The binder covers a patch of nuclear receptor 2C2-associated protein made mostly of loops, with a few strand residues and a short stretch of helix. Acidic and amide side chains lie there among aromatic rings and exposed backbone. The binder is a helical miniprotein of 64 residues. Every structure and outcome here comes from computational prediction, and nothing has been measured.

Target sequence: MTQSLVCPHTVSRVSSVLNRNTRQFGKKHLFDQEEETCWNSDQGPSQWVWLEFPQRIRVSQLQIQFQGGFSCRRGLLEGSQRGASLHKILNFYPEDNNSLQTFPVPTAEVDQLKVTFEDTSDLFGRVVIYHLRVLGEKKAS

Starting binder: VSEVQLRRGLLLLEGLLDRPPEEREYFIARLAAGNDPELARVVRELAPAVEAEGRRRAAERARQ

In silico complex, binder last:
């Protein structure tokens, strides 16, 4: 029933990557389930992850593991259906530690998601994330 | 120190080798002061070598 929604057909983008070194620090490390690798952003006032799913989904939960010192105090989850304008789904408030943190999401049916990380712990506005998991149900067409 | 934390430390510090020294020092200090004592230990132990290699790369770039 509830399952991980990111799959090989999911299109993903991130706001930035340290040194533009996508091999070492790129977006794929959010979803590869490797313990050592991460998305390491470059500096900036806000960092984000964009996801496009091959079908409509019903999101129910986010799980995020930061590197402590490189997290955020405020997260924003936005989504849309059928290419409509993004709308706010959830503000969430991570703790600055290394745990895999779980954020319940009010049920939202979307095919696109944007996760924005604001008020970063790091002075330069960088985030370091080992895992980003989007959980819920795939919708029948 | 676990193998995971050693590899995390090495990967994060490798990303700093071509950054400005003040940015590198700040990043190292943030990791060393974090709530991850094993990673903090790795970072503190490797910091002198990372700084030296960063200076070497900067000097090499300046000659070109």
């Amino acid at each position: 029933m509830t399952q991980s929604l990111v799959c090989p057909h999911t299109v993903s983008r991130v706001s930035s990557v340290l040194n533009r070194n996508t091999r070492q620090f790129g977006k794929k490390h959010l979803f590869d389930q490797e313990e050592e690798t991460c998305w390491n952003s470059d500096q900036g006032p806000s960092q984000w992850v964009w996801l496009e799913f091959p079908q409509r989904i019903r999101v129910s939960q986010l799980q995020i593991q930061f590197q402590g010192g490189f997290s955020c105090r405020r997260g924003l989850l936005e989504g849309s259906q059928r290419g409509a304008s993004l709308h706010k789904i959830l503000n969430f408030y991570p703790e600055d530690n290394n745990s895999l943190q779980t954020f319940p999401v009010p049920t939202a049916e979307v095919d696109q998601l944007k996760v924005t990380f604001e008020d970063t712990s790091d002075l330069f506005g960088r985030v370091v994330i080992y895992h980003l998991r989007v959980l819920g149900e795939k919708k029948a067409s | 120190v676990s193998e995971v934390q050693l590899r995390r430390g090495l990967l994060l510090l490798e990303g700093l080798l071509d950054r400005p020294p003040e940015e590198r020092e700040y990043f190292i200090a943030r990791l060393a002061a974090g709530n991850d004592p094993e990673l903090a230990r790795v970072v503190r132990e490797l910091a002198p070598a990372v700084e030296a290699e960063g200076r070497r790369r900067a000097a090499e770039r300046a000659r070109q």

Each variant is made from the best design so far, the incumbent, and compared with it.

## Leucine at 30

Does Arg30→Leu compromise predicted binding? Yes, it does. In the binder's second helix, arginine packs against the target's Gly69 and Phe70 and hydrogen-bonds to the backbone of Gly69 and Ser121. Leucine keeps the packing but has no polar tip, which probably explains the setback. The starting design remains the incumbent.

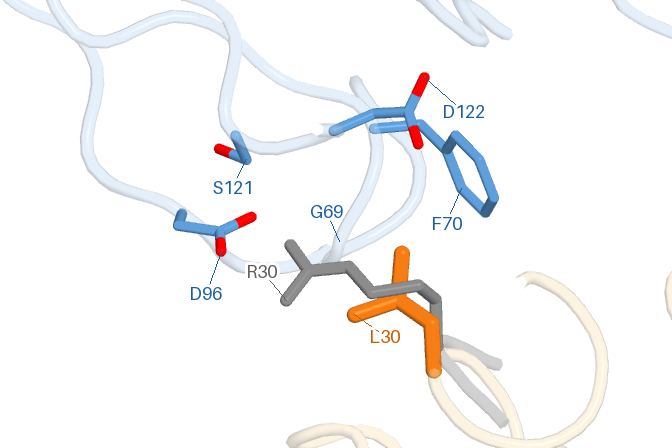
Arg30→Leu near the target's Gly69, Phe70 and Ser121, with the old side chain gray, the new one orange and target residues blue. Each close-up shows one of several predicted models, with close polar atoms joined by dashes; the text counts only contacts that most of the models share.

## Arginine at 11

How would Leu11→Arg change the interaction? It is predicted to strengthen it. This first-helix leucine rests against the target's Gln24 and Glu36. With arginine, the position hydrogen-bonds to Gln24 and packs on Glu36 and Thr37. A long, positively charged side chain plausibly suits this polar, acidic neighborhood better. The variant becomes the incumbent.

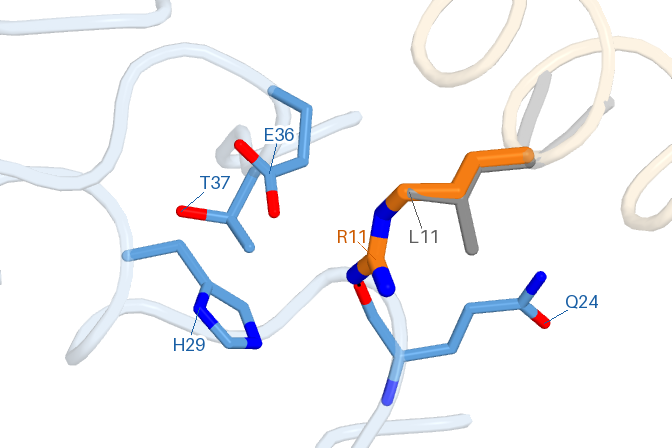
Leu11→Arg beside the target's Gln24, Glu36 and Thr37.

## Positions 14 and 19

Is binding gained or reduced with Glu14→Asn + Arg19→Met? Reduced, in the model. Asparagine preserves the hydrogen bond to the target's Gln24. In the binder's loop, methionine still touches the target's Leu18 but gives up arginine's hydrogen bond to Asn19 and salt bridge with Asp42. Those losses are suspects, though neither substitution is tested alone. The pair is dropped.

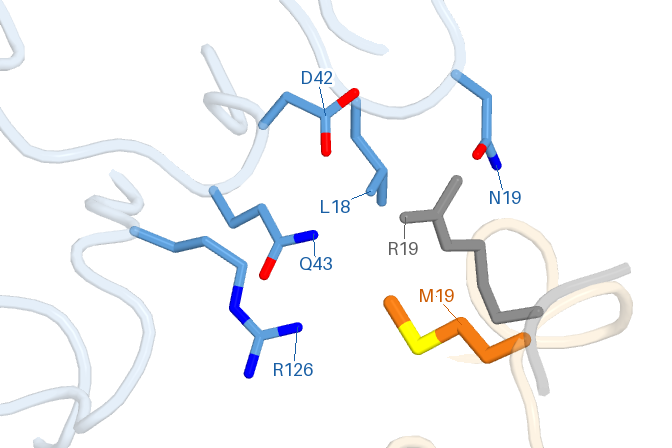
Arg19→Met with the target's Leu18, Asn19 and Asp42.

## Leucine at 23

Can you tell whether Glu23→Leu compromises binding? It does, severely, according to the prediction. The second-helix glutamate forms a salt bridge with the target's Arg126, whereas leucine lies against Tyr130 in an altered pose. Polar contacts from the binder's Arg7, Arg11 and Arg19 also disappear. A hydrophobic group seems poorly suited to this spot, so glutamate stays.

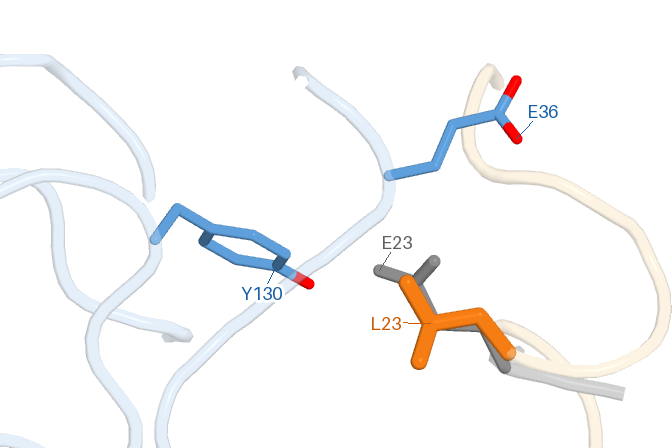
Glu23→Leu with the target's Glu36 and Tyr130, the old binder laid onto the new pose.

## Positions 11 and 30

Will the target be bound less tightly after Arg11→Tyr + Arg30→Met? No, about equally tightly, by computation. Tyr11 retains the hydrogen bonding to the target's Gln24 and spreads its packing to Phe25 and Cys38. Met30 packs on the target's Gly69, Phe70 and Ser121 without hydrogen bonds. A gain at one site might mask a loss at the other. The incumbent holds.

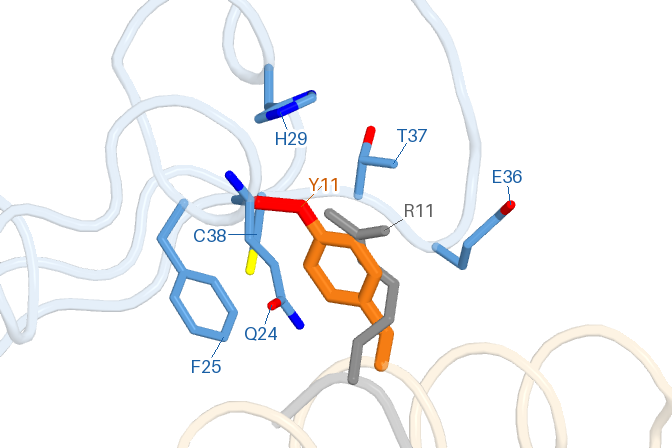
Arg11→Tyr among the target's Gln24, Phe25, Thr37 and Cys38.

## Phenylalanine at 39

Does Leu39→Phe compromise predicted binding? No, it roughly matches the incumbent. Either side chain reaches from the third helix to pack on the target's Gln67, and the larger ring finds no new partner. Leucine is kept.

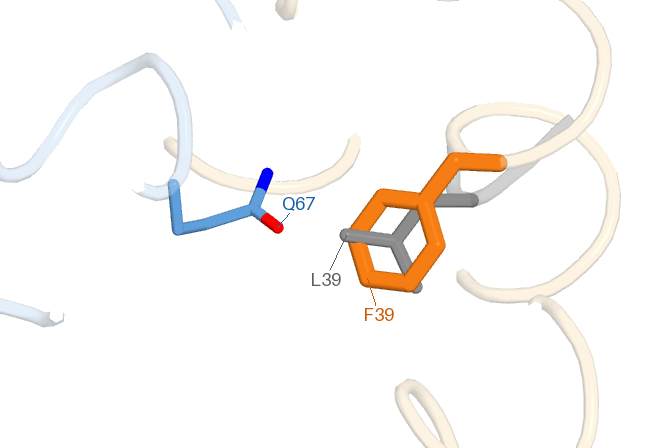
Leu39→Phe next to the target's Gln67.

## Isoleucine at 8

How would Arg8→Ile change the interaction? The model says it would weaken it. Both of these first-helix side chains pack on the target's Glu36 and Tyr130, but only arginine hydrogen-bonds to the backbone of Glu35. The binder's Asp36 also lets go of the target's Asn98. Packing alone appears insufficient, and arginine stays.

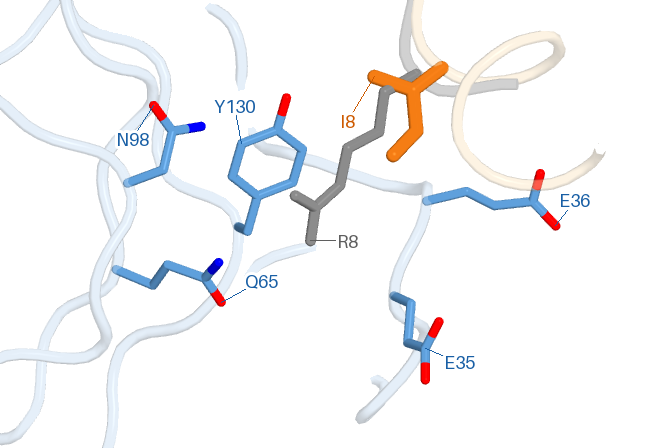
Arg8→Ile near the target's Glu35, Glu36 and Tyr130.

## Isoleucine at 12

Is binding gained or reduced with Leu12→Ile? Neither; the prediction is about unchanged. Leucine in the first helix touches the target's Val128, while isoleucine, which branches nearer the backbone, makes no steady contact. That touch apparently contributes little. The incumbent is retained.

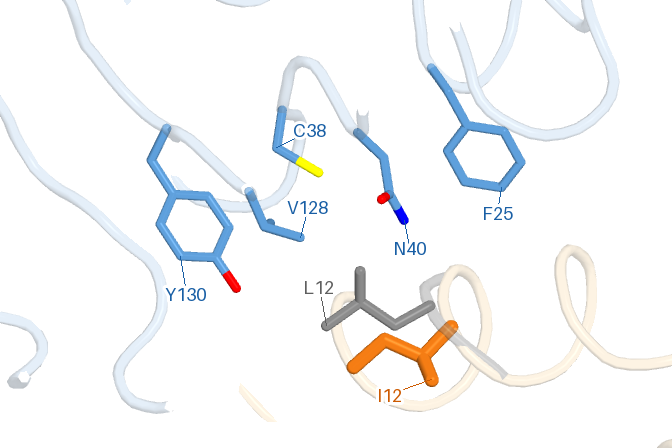
Leu12→Ile with the target's Val128 and Tyr130.

## Serine at 31

What about Leu31→Ser: does it compromise binding? Yes, predicted binding falls sharply. Leucine in the second helix packs against the target's Gln67 and Phe70, and with serine the model cannot place the binder reliably. Small, polar serine probably removes an important hydrophobic anchor. The variant is discarded.

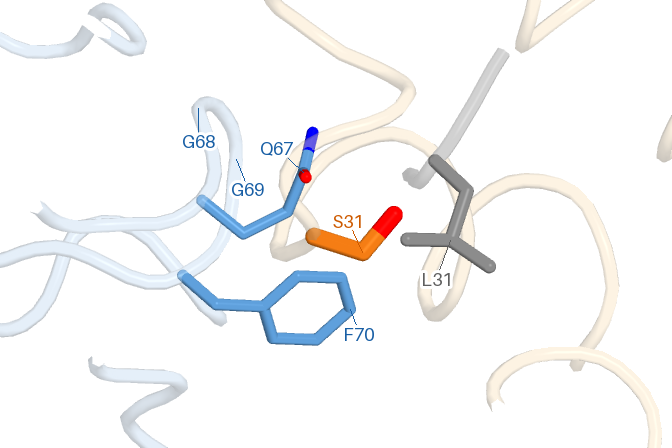
Leu31→Ser by the target's Gln67 and Phe70, the variant laid onto the earlier design's pose.

## Valine at 16

Will the target be bound less tightly after Leu16→Val? No, it is expected to be held about as tightly. This first-helix leucine has no lasting contact with the target, and valine only grazes Arg126, so little is at stake. The incumbent stands.

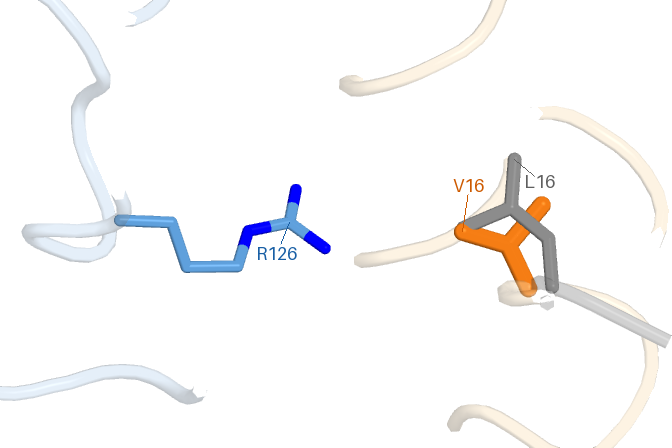
Leu16→Val near the target's Arg126.

## Tyrosine at 16

Does Leu16→Tyr compromise binding? No, the model puts it about level. Unlike leucine, tyrosine packs on the target's Leu18 and Arg126 and hydrogen-bonds to the latter. Meanwhile the binder's Phe27 loses its contact with Arg126, so the changes may cancel. Tyrosine is not adopted.

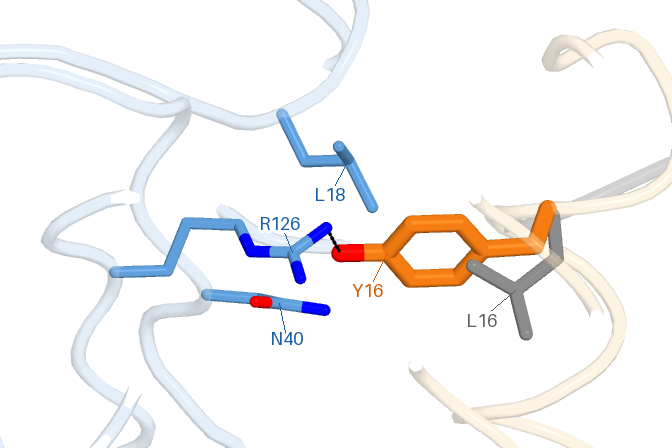
Leu16→Tyr with the target's Leu18 and Arg126.

## Alanine at 8

How would Arg8→Ala change the interaction? It would greatly weaken it, the model predicts. Alanine still touches the target's Glu36 but loses both the Glu35 backbone hydrogen bond and the packing on Tyr130. Since isoleucine keeps that packing and suffers less, bulk probably matters alongside the polar tip. Arginine remains.

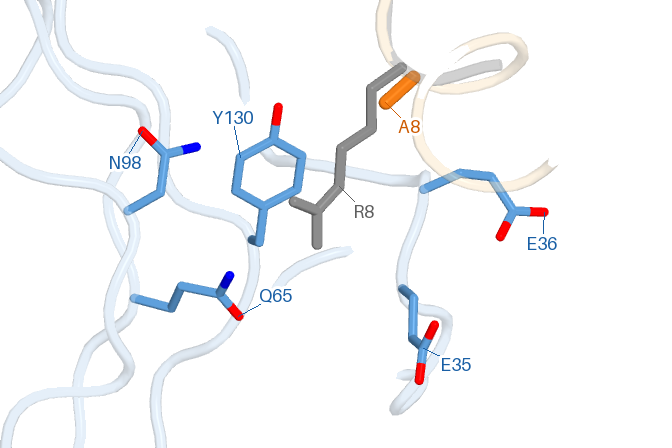
Arg8→Ala beside the target's Glu35, Glu36 and Tyr130.

## Positions 11 and 39

Is binding gained or reduced with Arg11→Gln + Leu39→Thr? Much reduced, by prediction. Both side chains shrink, one beside the target's Gln24, Glu36 and Thr37, the other beside Gln67. No trustworthy pose emerges, so new contacts cannot be read, and either substitution or both could be responsible. Neither is kept.

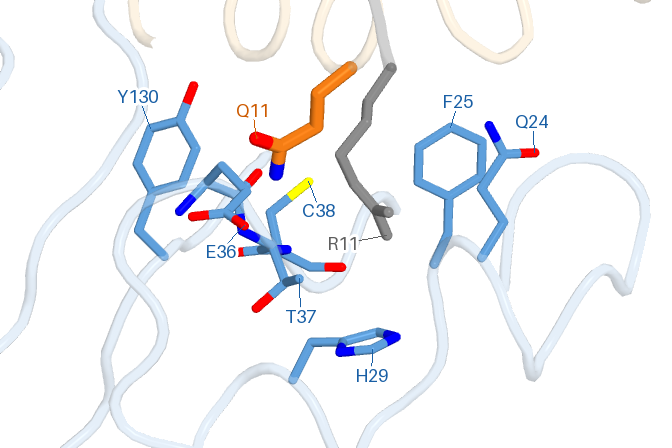
Arg11→Gln near the target's Gln24, Glu36 and Thr37, the variant laid onto the earlier design's pose.

## Positions 4 and 23

Would you say Val4→Arg + Glu23→Tyr compromises binding? Computed binding is heavily compromised. In the first helix, Arg4 turns valine's packing on the target's Glu35 into a salt bridge. Tyr23 abandons the target's Arg126 to pack on and hydrogen-bond with Gln43. The earlier leucine result casts suspicion on losing the binder's glutamate, but the pair cannot be separated. The incumbent continues.

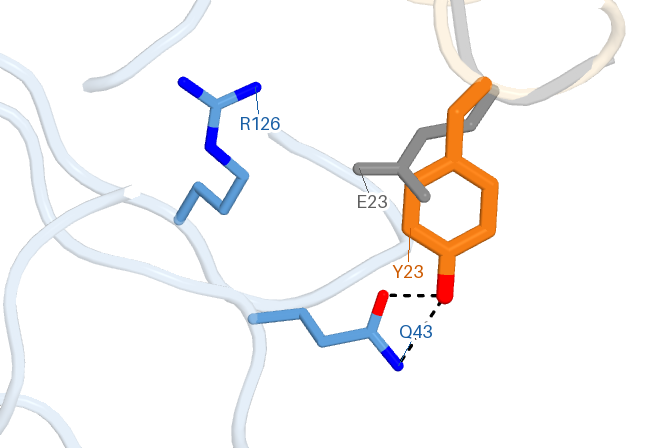
Glu23→Tyr with the target's Gln43 and Arg126.

## Histidine at 8

Will the target be bound less tightly after Arg8→His? Yes, far less tightly in the model. Histidine keeps the packing and hydrogen-bonds to the target's Tyr130 and Glu36 backbone, but misses Glu35. The binder's Arg11 loses its hold on the target's Thr37, and its Glu23 comes close to the like-charged Asp42. The shorter side chain may favor a shifted, poorer fit. Arginine is retained.

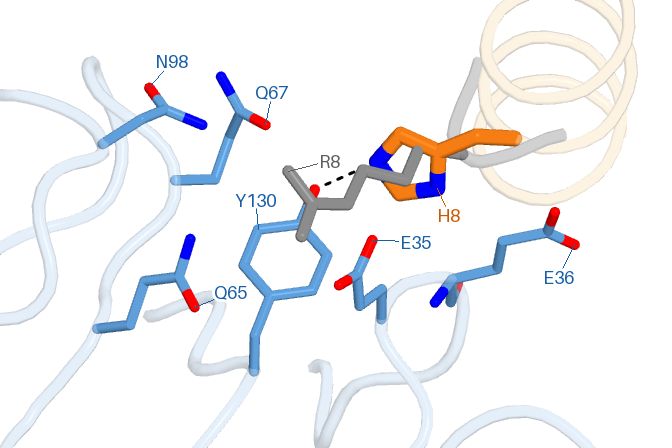
Arg8→His among the target's Glu35, Glu36 and Tyr130.

## Positions 16 and 29

Does Leu16→Gln + Ala29→Glu compromise predicted binding? No, it is an improvement. Neither original residue has a steady target contact; Gln16 merely brushes the target's Leu18, and Glu29, in the second helix, stays clear. The binder's Asn35 gains a hydrogen bond to the backbone of the target's Asp96, while its Glu23 loses the Arg126 salt bridge, which is evidently dispensable here. The contacts do not explain the gain. Both substitutions enter the incumbent.

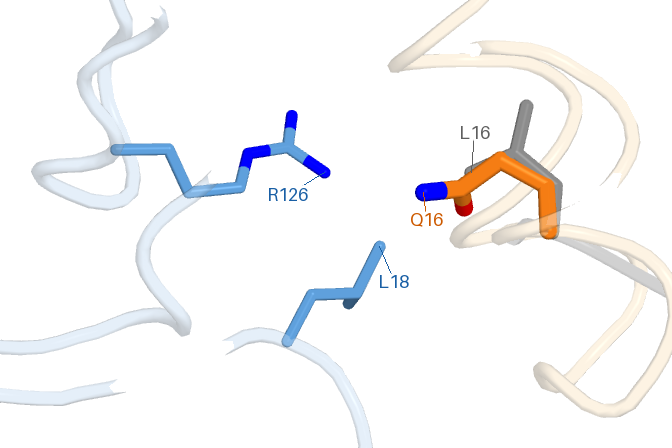
Leu16→Gln near the target's Leu18 and Arg126.

## Glutamine at 9

How would Gly9→Gln change the interaction? It is expected to strengthen it. Glycine offers the target nothing, whereas glutamine hydrogen-bonds to its Gln67. The binder's Arg8 now also bonds to the target's Gln65, and its Leu12 packs on Gln67, although its Asp36 loses hydrogen bonds. The new contacts probably help, and replacing flexible glycine may steady the first helix. This variant takes over as incumbent.

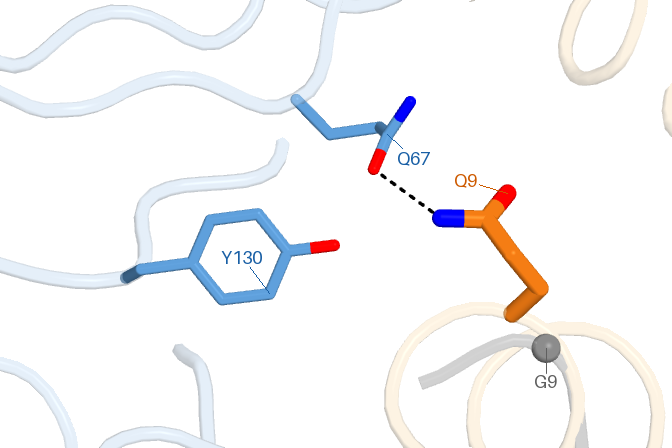
Gly9→Gln with the target's Gln67 and Tyr130.

## Lysine at 11

Is binding gained or reduced with Arg11→Lys? Neither; modelled binding is much the same. Arginine hydrogen-bonds to the backbone of the target's Gln24 and packs on Thr37, while lysine simply lies against Glu36. Length and positive charge may therefore matter more than that particular bond. Arginine stays.

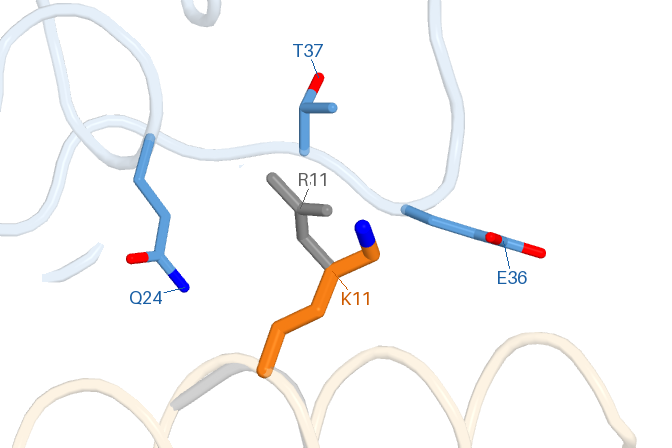
Arg11→Lys beside the target's Gln24, Glu36 and Thr37.

## The resulting design

The best design overall carries Gly9→Gln + Leu11→Arg + Leu16→Gln + Ala29→Glu. It is predicted to bind far better than the starting design, with a confidently modelled interface.

Final binder: VSEVQLRRQLRLLEGQLDRPPEEREYFIERLAAGNDPELARVVRELAPAVEAEGRRRAAERARQ

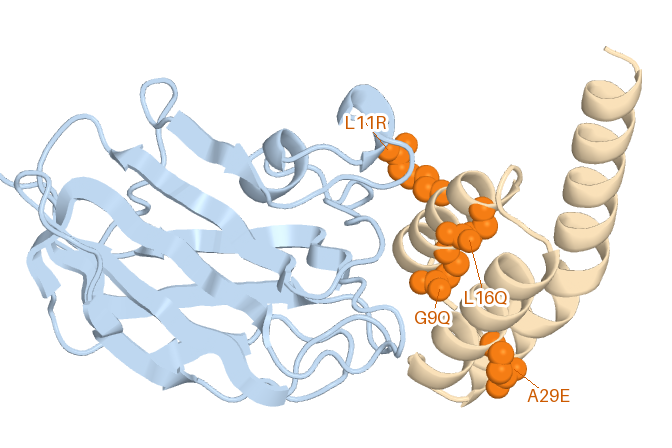
The whole final complex, with the target pale blue, the binder pale orange and side chains that differ from the start as orange spheres.

## What this target wants

Along the binder's first helix, the predictions favor long polar side chains. Position 8 does best with arginine, which reaches the target's Glu35 backbone while packing on Glu36 and Tyr130; isoleucine, alanine and histidine all fall short. Position 9 benefits from glutamine facing the target's Gln67, and position 11 takes arginine or lysine near its Glu36 and Thr37.

On the second helix, they favor leucine at 31 against the target's Gln67 and Phe70, and arginine at 30 to bond with the backbone around Gly69. Glutamate is the safest choice at 23, even though its final partner is the target's Gln43 rather than Arg126. The binder's Tyr26 and Phe27 add aromatic packing, but neither is varied. Gln16 and Glu29 help as a pair, for unclear reasons, while positions 12 and 39 tolerate the similar hydrophobic residues tried.

The predictions argue against shrinking the side chain at 8 or 31, putting leucine in place of the charged residue at 23 or 30, and assuming that an added contact means a better design.